Reshaping a nanobody against a bacterial antidote protein

The target was an addiction module antidote protein from Burkholderiales, possibly just one domain of it. The binding site lay on the helices near its N-terminus, where aromatic and aliphatic side chains mixed with polar ones. All structures here were models, and every statement about binding came from a prediction, not an experiment.

Target sequence: MKHTDWLNNKLKDDNFAAQYLTQAAQDLEPAVFIAALRHVVDARGGLAKVADVGNLSKASLYKAIPHSGQGNPTARTMFAALRASGLNLTFSAATQ

Starting nanobody: EVQLVESGGGLVQAGGSLRLSCVASGITISDDDMAWYRQPPGNERDWVATILKGITVYADSVKGRFTVSRDNAKNTLYLQMNSLEPEDTATYYCWDAEEDIWGQGTLVTVSS

Computed backbone of the complex, before any changes:
């Protein structure tokens, strides 16, 4: 179980975390974004903080935003995770 | 033995391009979290770019100019460097976060 805490340390940096999620959102496969969101959550307060912010159970969050990305979070769950992580959602036009 | 070997460094004029390669042996890197670092002469090693399960993230100083990619068939990580500036002069290192191993580095020199 040797993990470096390197990714967790990088994800505490706001610009890194925002770039990471933005890049993950460009993938057409939703599992890529959901897994990335879980990594950001783990680095920035964990599922406990998301549960508090969103008034959600931890059990539902484990299912909704698993490390595998094989979940289907509601929009409310996603916004709670982003808010708990101190991140805002912004939109831009697709590049052509 | 597990090794990372960087290549592709050299002397290039400002505005030019180089592609660095990091060939892995003894491991398969296809899903590994990996990064490029650089050490300018007389300075500490700085983070440049990362690939995380296909998600790429860049330091602000190189974003838009550098691109990380991976060729799983060749077990190779790449760093495409465009619009090079003298400030990009450094020894570039490949790092595999899963194995916590570094390559020996390849020198890039950008002249004005």
């Amino acid at each position: 179980m040797k993990h470096t805490d390197w990714l967790n340390n990088k994800l505490k940096d706001d610009n890194f975390a925002a770039q990471y999620l933005t890049q993950a959102a460009q993938d057409l496969e939703p599992a890529v974004f959901i897994a990335a969101l879980r990594h950001v959550v783990d680095a920035r307060g964990g599922l406990a903080k998301v549960a508090d912010v969103g008034n959600l159970s931890k059990a539902s969050l484990y299912k909704a935003i698993p490390h595998s990305g094989q979940g289907n979070p509601t929009a409310r769950t996603m916004f709670a995770a982003l808010r708990a992580s101190g991140l805002n959602l912004t939109f831009s036009a697709a590049t052509q | 033995e597990v090794q990372l070997v960087e290549s592709g460094g050299g002397l290039v004029q400002a505005g030019g391009s180089l592609r660095l390669s990091c060939v892995a042996s003894g491991i398969t890197i296809s899903d590994d979290d990996m990064a490029w670092y650089r050490q300018p002469p007389g300075n500490e090693r700085d983070w440049v770019a990362t690939i995380l399960k296909g998600i790429t993230v860049y330091a602000d100083s190189v974003k838009g100019r550098f691109t990380v990619s991976r060729d799983n068939a060749k077990n190779t990580l790449y760093l495409q460097m465009n619009s090079l500036e003298p400030e990009d002069t450094a020894t570039y290192y490949c790092w595999d976060a899963e194995e916590d191993i570094w390559g020996q580095g390849t020198l890039v020199t950008v002249s004005s």

Numbering runs sequentially along each chain and follows no antibody scheme. At the start, the nanobody's Tyr37, Thr50 and Trp95 met target Trp6, and its Trp47 lay against target Lys10 and Phe16. Its CDR2 loop covered a patch around target Tyr20. A script chose the swaps, always in the nanobody, and each step was compared with the best design so far, the working design.

The first step, Gly54→Thr/Val57→Leu/Tyr58→Ile in CDR2, was disfavored by the calculation. Val57 had rested on target Phe16, Gln19 and Tyr20, the backbone of Tyr58 had hydrogen-bonded to target Gln19, and Gly54 had no lasting contact. The variant could not be placed reliably, leaving the cause open.

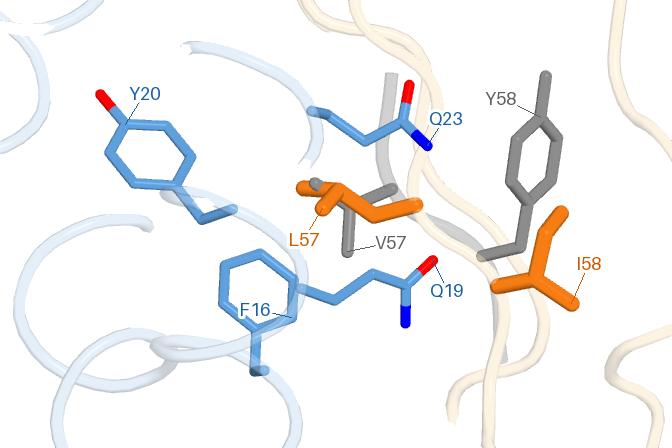
Val57→Leu/Tyr58→Ile near target Phe16, Gln19 and Tyr20, with old side chains in gray, new ones in orange and target residues in blue. The close-ups each come from a single predicted structure, whose polar contacts are dashed; only those that persist from model to model count as bonds in the text.

With Lys53→Gly/Thr56→Lys/Val57→Leu, also in CDR2, computed binding went down. Lys53 had not engaged the target, and Thr56 had only brushed target Gln19 and Gln23. The model was too uncertain to show new contacts.

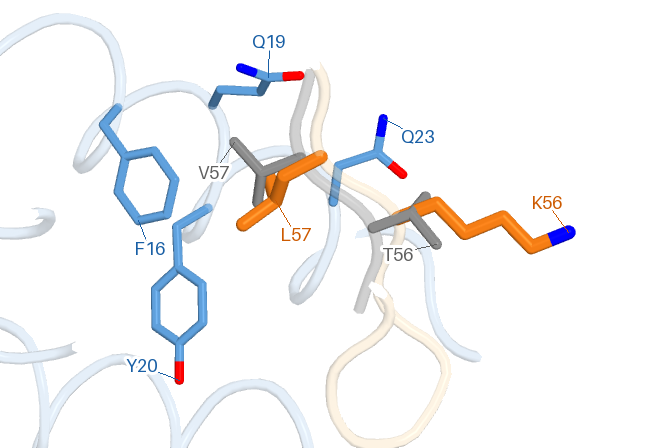
Val57→Leu/Thr56→Lys beside target Phe16, Gln19, Tyr20 and Gln23.

Val57→Leu/Tyr58→Leu/Ala97→Gly was expected to be a weaker binder. Ala97, in CDR3, had no regular partner to lose, and again no dependable binding mode emerged. Leu57 was common to these setbacks, though it had not yet been tried alone.

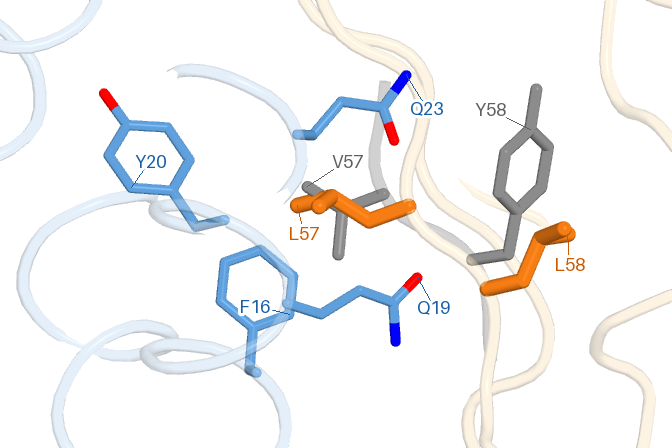
Val57→Leu/Tyr58→Leu beside target Phe16, Gln19 and Tyr20.

Ser30→Gly/Ala97→Ile/Glu98→Asp increased predicted affinity and became the working design. None of the old residues had held a steady contact. Now Ile97 lay against target His3 and Trp6, and Asp98 hydrogen-bonded to that histidine, while Gly30 in CDR1 stayed out of the interface. Although the nanobody's Leu52 lost target Leu7, CDR3 had gained a foothold, plausibly because isoleucine could reach rings that alanine could not. The credit belonged to the set as a whole.

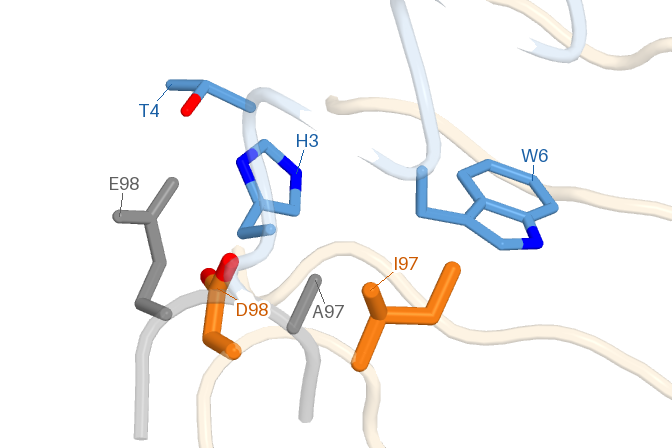
Ala97→Ile/Glu98→Asp next to target His3 and Trp6.

Next came Asp33→Thr/Ile97→Glu/Asp98→Pro, and computed binding fell sharply. Asp33 in CDR1 and Asp98 had both hydrogen-bonded to target His3, so these swaps altered much of its surroundings, and also replaced the hydrophobic Ile97 with a charge. That may explain why the model found no convincing fit.

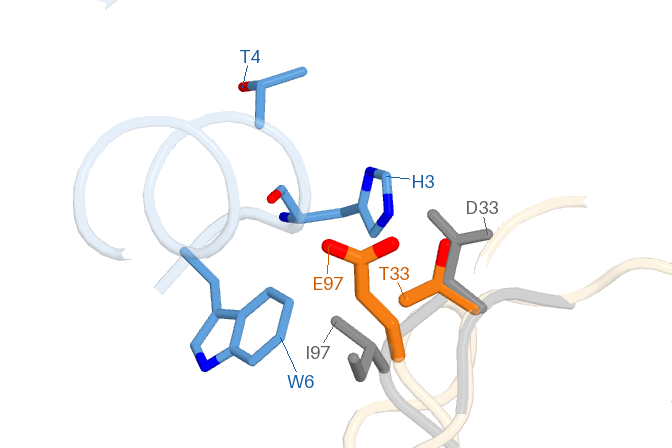
Ile97→Glu/Asp33→Thr laid onto the earlier design's pose, near target His3 and Trp6.

Leu52→Val/Ile97→Tyr/Asp98→Asn was strongly disfavored by the calculation. Leu52 had touched target Phe16 and Tyr20, which a shorter valine might struggle to reach, and tyrosine may have been too bulky for Ile97's spot by target His3 and Trp6. Without a trustworthy structure, these remained guesses.

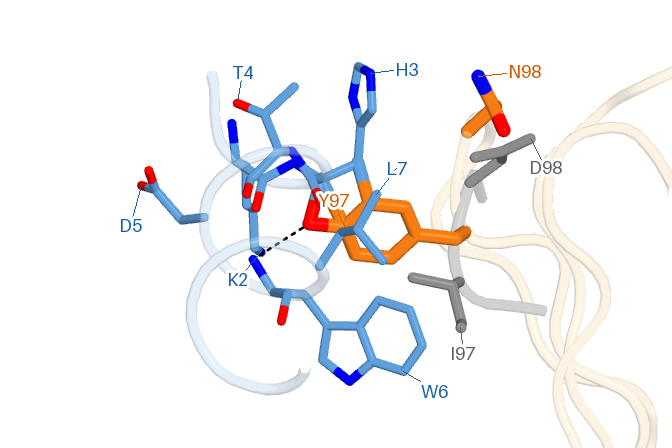
Ile97→Tyr/Asp98→Asn near target His3, Trp6 and Leu7.

Asp98→Asn alone was expected to help, and it was kept. The hydrogen bond to target His3 gave way to a glancing contact, so the contacts did not explain the gain. It did suggest that the bond was dispensable and that the previous step's trouble involved the other swaps.

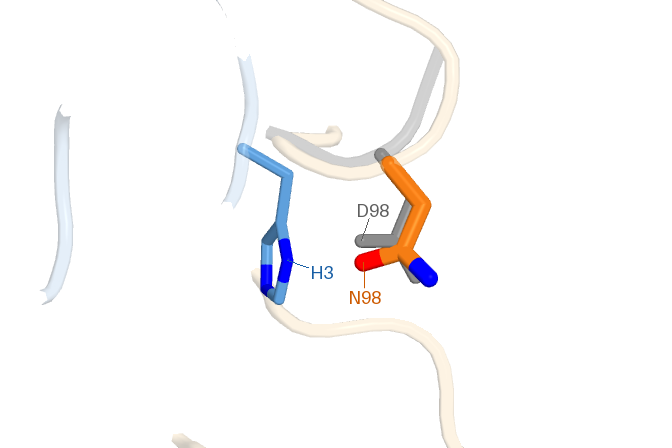
Asp98→Asn beside target His3.

Glu99→Arg, next along CDR3, raised computed binding and joined the working design. Neither side chain had a stable target contact. Reversing the charge might have changed long-range electrostatics or the loop's shape, but no direct interaction accounted for it.

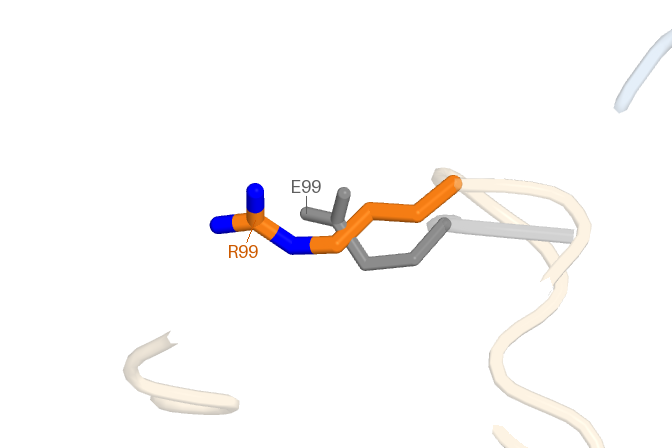
Glu99→Arg, with no target residue close enough to be drawn.

Val57→Leu, now on its own, decreased predicted affinity. Leucine met the same target residues as valine, Phe16, Gln19 and Tyr20, but the nanobody's Leu52 lost target Phe16 and its Lys63 lost target Gln19. The longer side chain may have nudged a snug surface out of register.

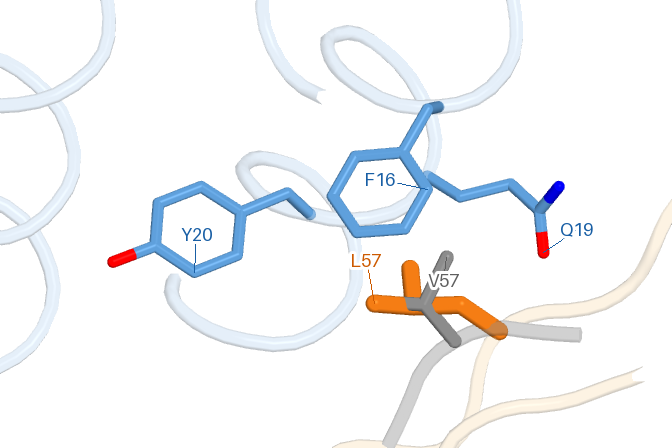
Val57→Leu against target Phe16, Gln19 and Tyr20.

Gly54→Thr/Thr56→Lys/Tyr58→Ile was favored by the calculation, and all three swaps were carried forward. Thr54 formed a hydrogen bond to target Asp27, where glycine had offered no side chain. Lys56 only grazed target Gln19 and Gln23, as threonine had, and Ile58 kept the bond to target Gln19, which ran through the backbone and needed no tyrosine.

Elsewhere, the nanobody's Asp60 picked up target Asn15, while Leu52 and Lys63 let go of target Phe16 and Gln19, respectively. Those same losses had accompanied Leu57, so they were unlikely to be the whole reason it fared poorly. The Asp27 bond was a plausible source of this gain, though it was never isolated. Each of these swaps had appeared earlier in a disfavored set containing Leu57.

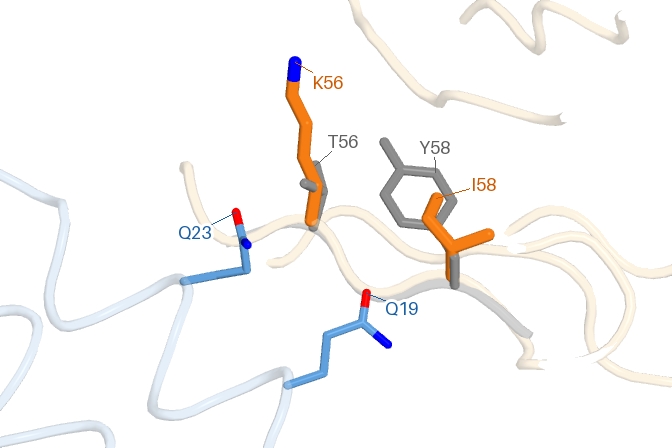
Tyr58→Ile/Thr56→Lys near target Gln19 and Gln23.

Ile55→Leu/Val57→Ala/Asp100→Ser was expected to be a much weaker binder. Ile55 had nestled against target Tyr20, Ala24 and Val32, while Asp100 in CDR3 had no steady partner. The variant's placement was unreliable, but reshaping position 55 while shrinking 57 could have loosened the hold on target Tyr20, which both had touched.

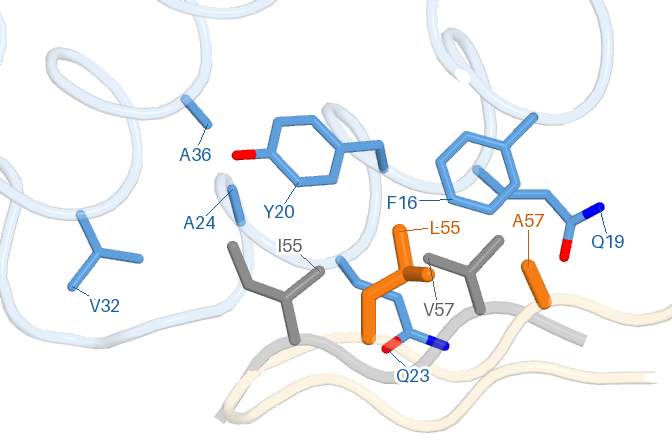
Ile55→Leu/Val57→Ala among target Phe16, Tyr20, Ala24 and Val32.

With Asp33→Ser/Leu52→Asn/Asp100→Asn, predicted affinity dropped steeply, and the model settled on no clear arrangement. By now Asp33 only skimmed target His3, leaving Leu52 as the one substantial contact changed. A polar amide was probably a poor substitute for leucine against the ring of target Tyr20.

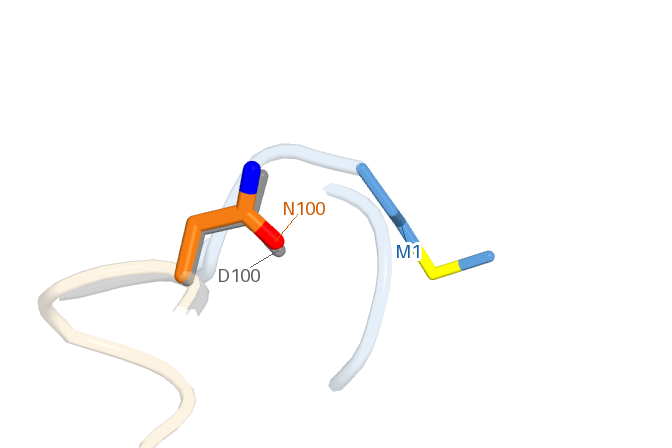
Asp100→Asn laid onto the earlier design's pose, near target Met1.

Ile55→Trp was expected to hurt badly. This single swap was enough to leave the nanobody without a credible position on the target. The space bounded by target Tyr20, Ala24 and Val32 had suited isoleucine and was probably too tight for an indole ring.

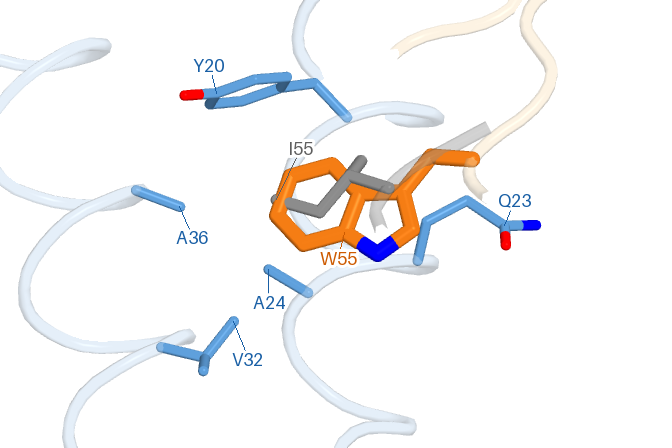
Ile55→Trp near target Tyr20, Ala24 and Val32.

Leu52→Ile/Ile97→Leu/Asn98→Glu left computed binding about level, and the working design stood. Ile52 kept target Tyr20 and added Leu7, Leu97 held target His3 and Trp6, and Glu98 leaned more fully on target His3, while the nanobody's Asp60 lost target Asn15. Similar-sized aliphatic residues seemed acceptable at 52 and 97, though gains and losses could have canceled.

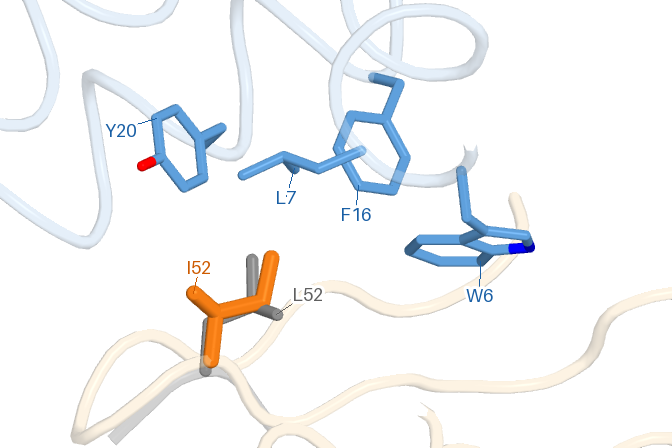
Leu52→Ile near target Leu7, Phe16 and Tyr20.

The calculation heavily disfavored Leu52→Tyr/Ile55→Gln/Val57→Tyr. These CDR2 positions had surrounded target Tyr20 with compact hydrophobic side chains. Large rings and a polar amide probably matched that patch poorly, though the model was too uncertain to show how.

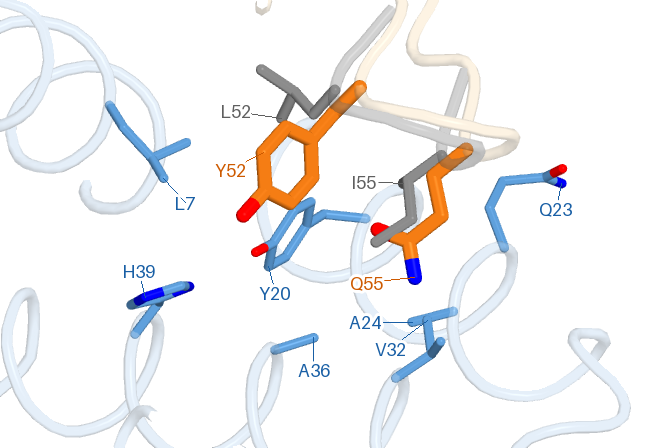
Leu52→Tyr/Ile55→Gln laid onto the earlier design's pose, near target Tyr20, Ala24 and Val32.

Leu52→Tyr by itself also brought a large decrease in predicted affinity. Tyrosine retained target Tyr20 and reached Leu7, much as isoleucine had, so the contacts alone did not explain the loss. Its bulk or its hydroxyl may have been hard to accommodate.

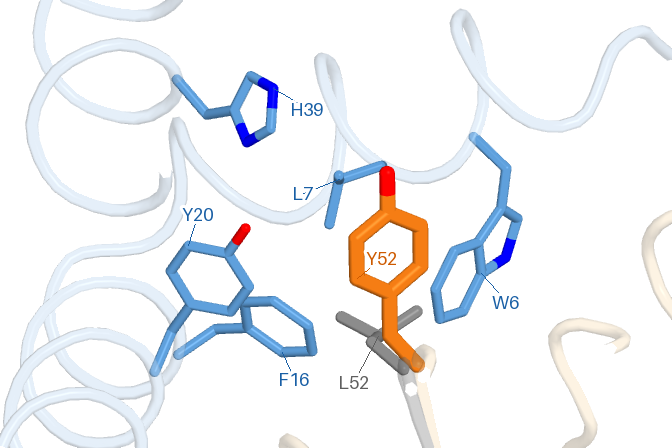
Leu52→Tyr among target Leu7, Phe16 and Tyr20.

For Asp33→Trp/Ile97→Val/Asp100→Ser, computed binding went down. Trp33 lay against target His3 and Leu7, where aspartate had made only slight contact, and the nanobody's Ile55 gained target Gln23. Val97 still met target His3 and Trp6, and Ser100 remained unengaged. Touching more of the target did not improve the prediction, and no one swap could be blamed.

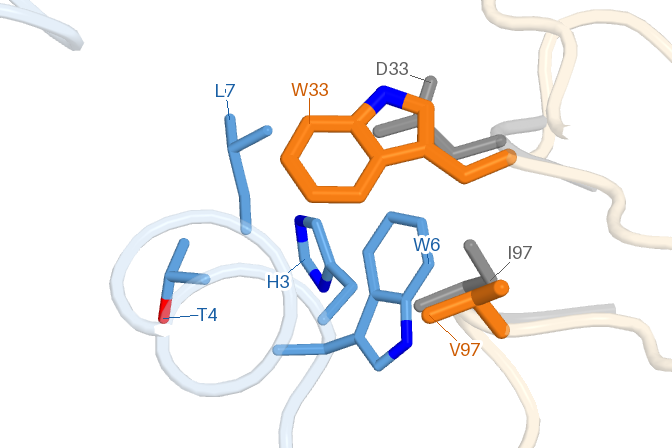
Ile97→Val/Asp33→Trp beside target His3, Trp6 and Leu7.

Val57→Leu, tried on the updated working design, was again expected to weaken binding. It still met target Phe16, Gln19 and Tyr20, this time with no contacts lost elsewhere. The repeated result suggested a preference for valine's compact shape that the contacts did not reveal.

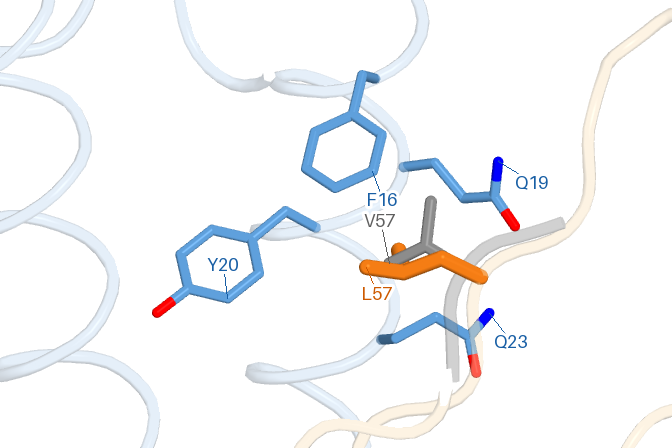
Val57→Leu next to target Phe16, Gln19, Tyr20 and Gln23.

Thr54→His/Ile55→Met/Trp95→Leu sent predicted affinity far down. His54 lost the hydrogen bond to target Asp27, Met55 traded target Val32 for Gln23, and Leu95 in CDR3 scarcely reached target Trp6, where tryptophan had sat firmly. The nanobody's Val57 also slipped off target Tyr20. Its Lys63 regained target Gln19, apparently little compensation for weakening several anchors at once.

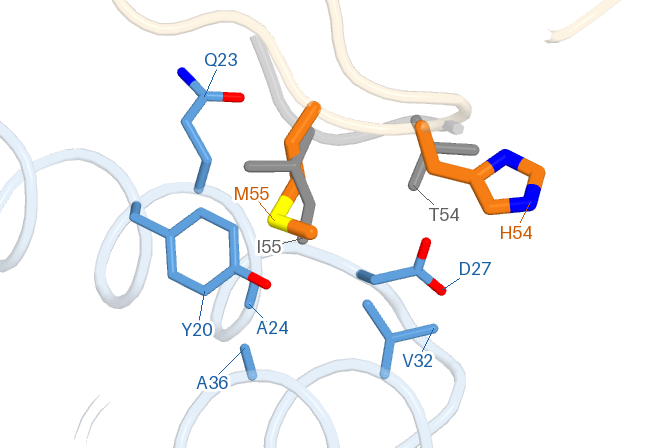
Ile55→Met/Thr54→His near target Tyr20, Gln23, Asp27 and Val32.

The best design overall was therefore the one from the tenth step, carrying Ser30→Gly/Gly54→Thr/Thr56→Lys/Tyr58→Ile/Ala97→Ile/Glu98→Asn/Glu99→Arg relative to the start. It was expected to be a far stronger binder than the starting nanobody, although its modelled interface was only moderately confident.

Final nanobody: EVQLVESGGGLVQAGGSLRLSCVASGITIGDDDMAWYRQPPGNERDWVATILKTIKVIADSVKGRFTVSRDNAKNTLYLQMNSLEPEDTATYYCWDINRDIWGQGTLVTVSS

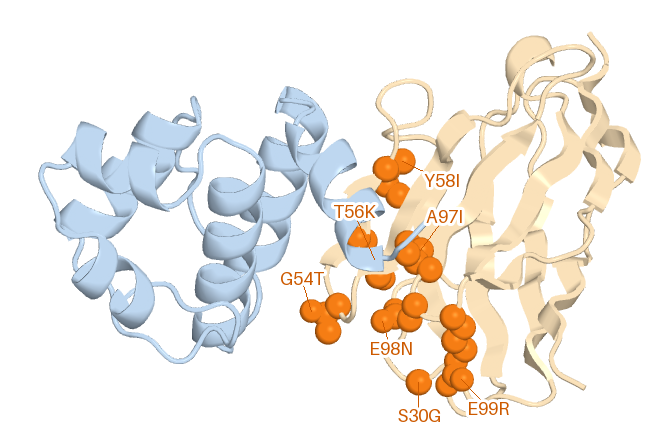
The whole final complex, with the target in pale blue, the nanobody in pale orange and side chains that differ from the start as orange spheres.

The predictions favored a binder that covered two patches. Around target Tyr20, they favored compact aliphatic side chains: leucine or perhaps isoleucine at nanobody position 52, isoleucine at 55 and valine at 57. Around target His3 and Trp6, they favored keeping the nanobody's Trp95 and placing isoleucine or perhaps leucine at 97. Its Tyr37, Trp47 and Thr50 also supported the interface but were never varied.

At the edges, the favored design made hydrogen bonds from Thr54 to target Asp27, from the backbone of Ile58 to target Gln19, and from Asp60 to target Asn15. Asn98 and Arg99 each improved computed binding with little or no direct contact. The clearest things to avoid, by these predictions, were tyrosine at nanobody position 52, tryptophan at 55 and even the modest enlargement to leucine at 57. Polar replacements at 52, 55 and 97 also looked unpromising, though they were only tried alongside other swaps.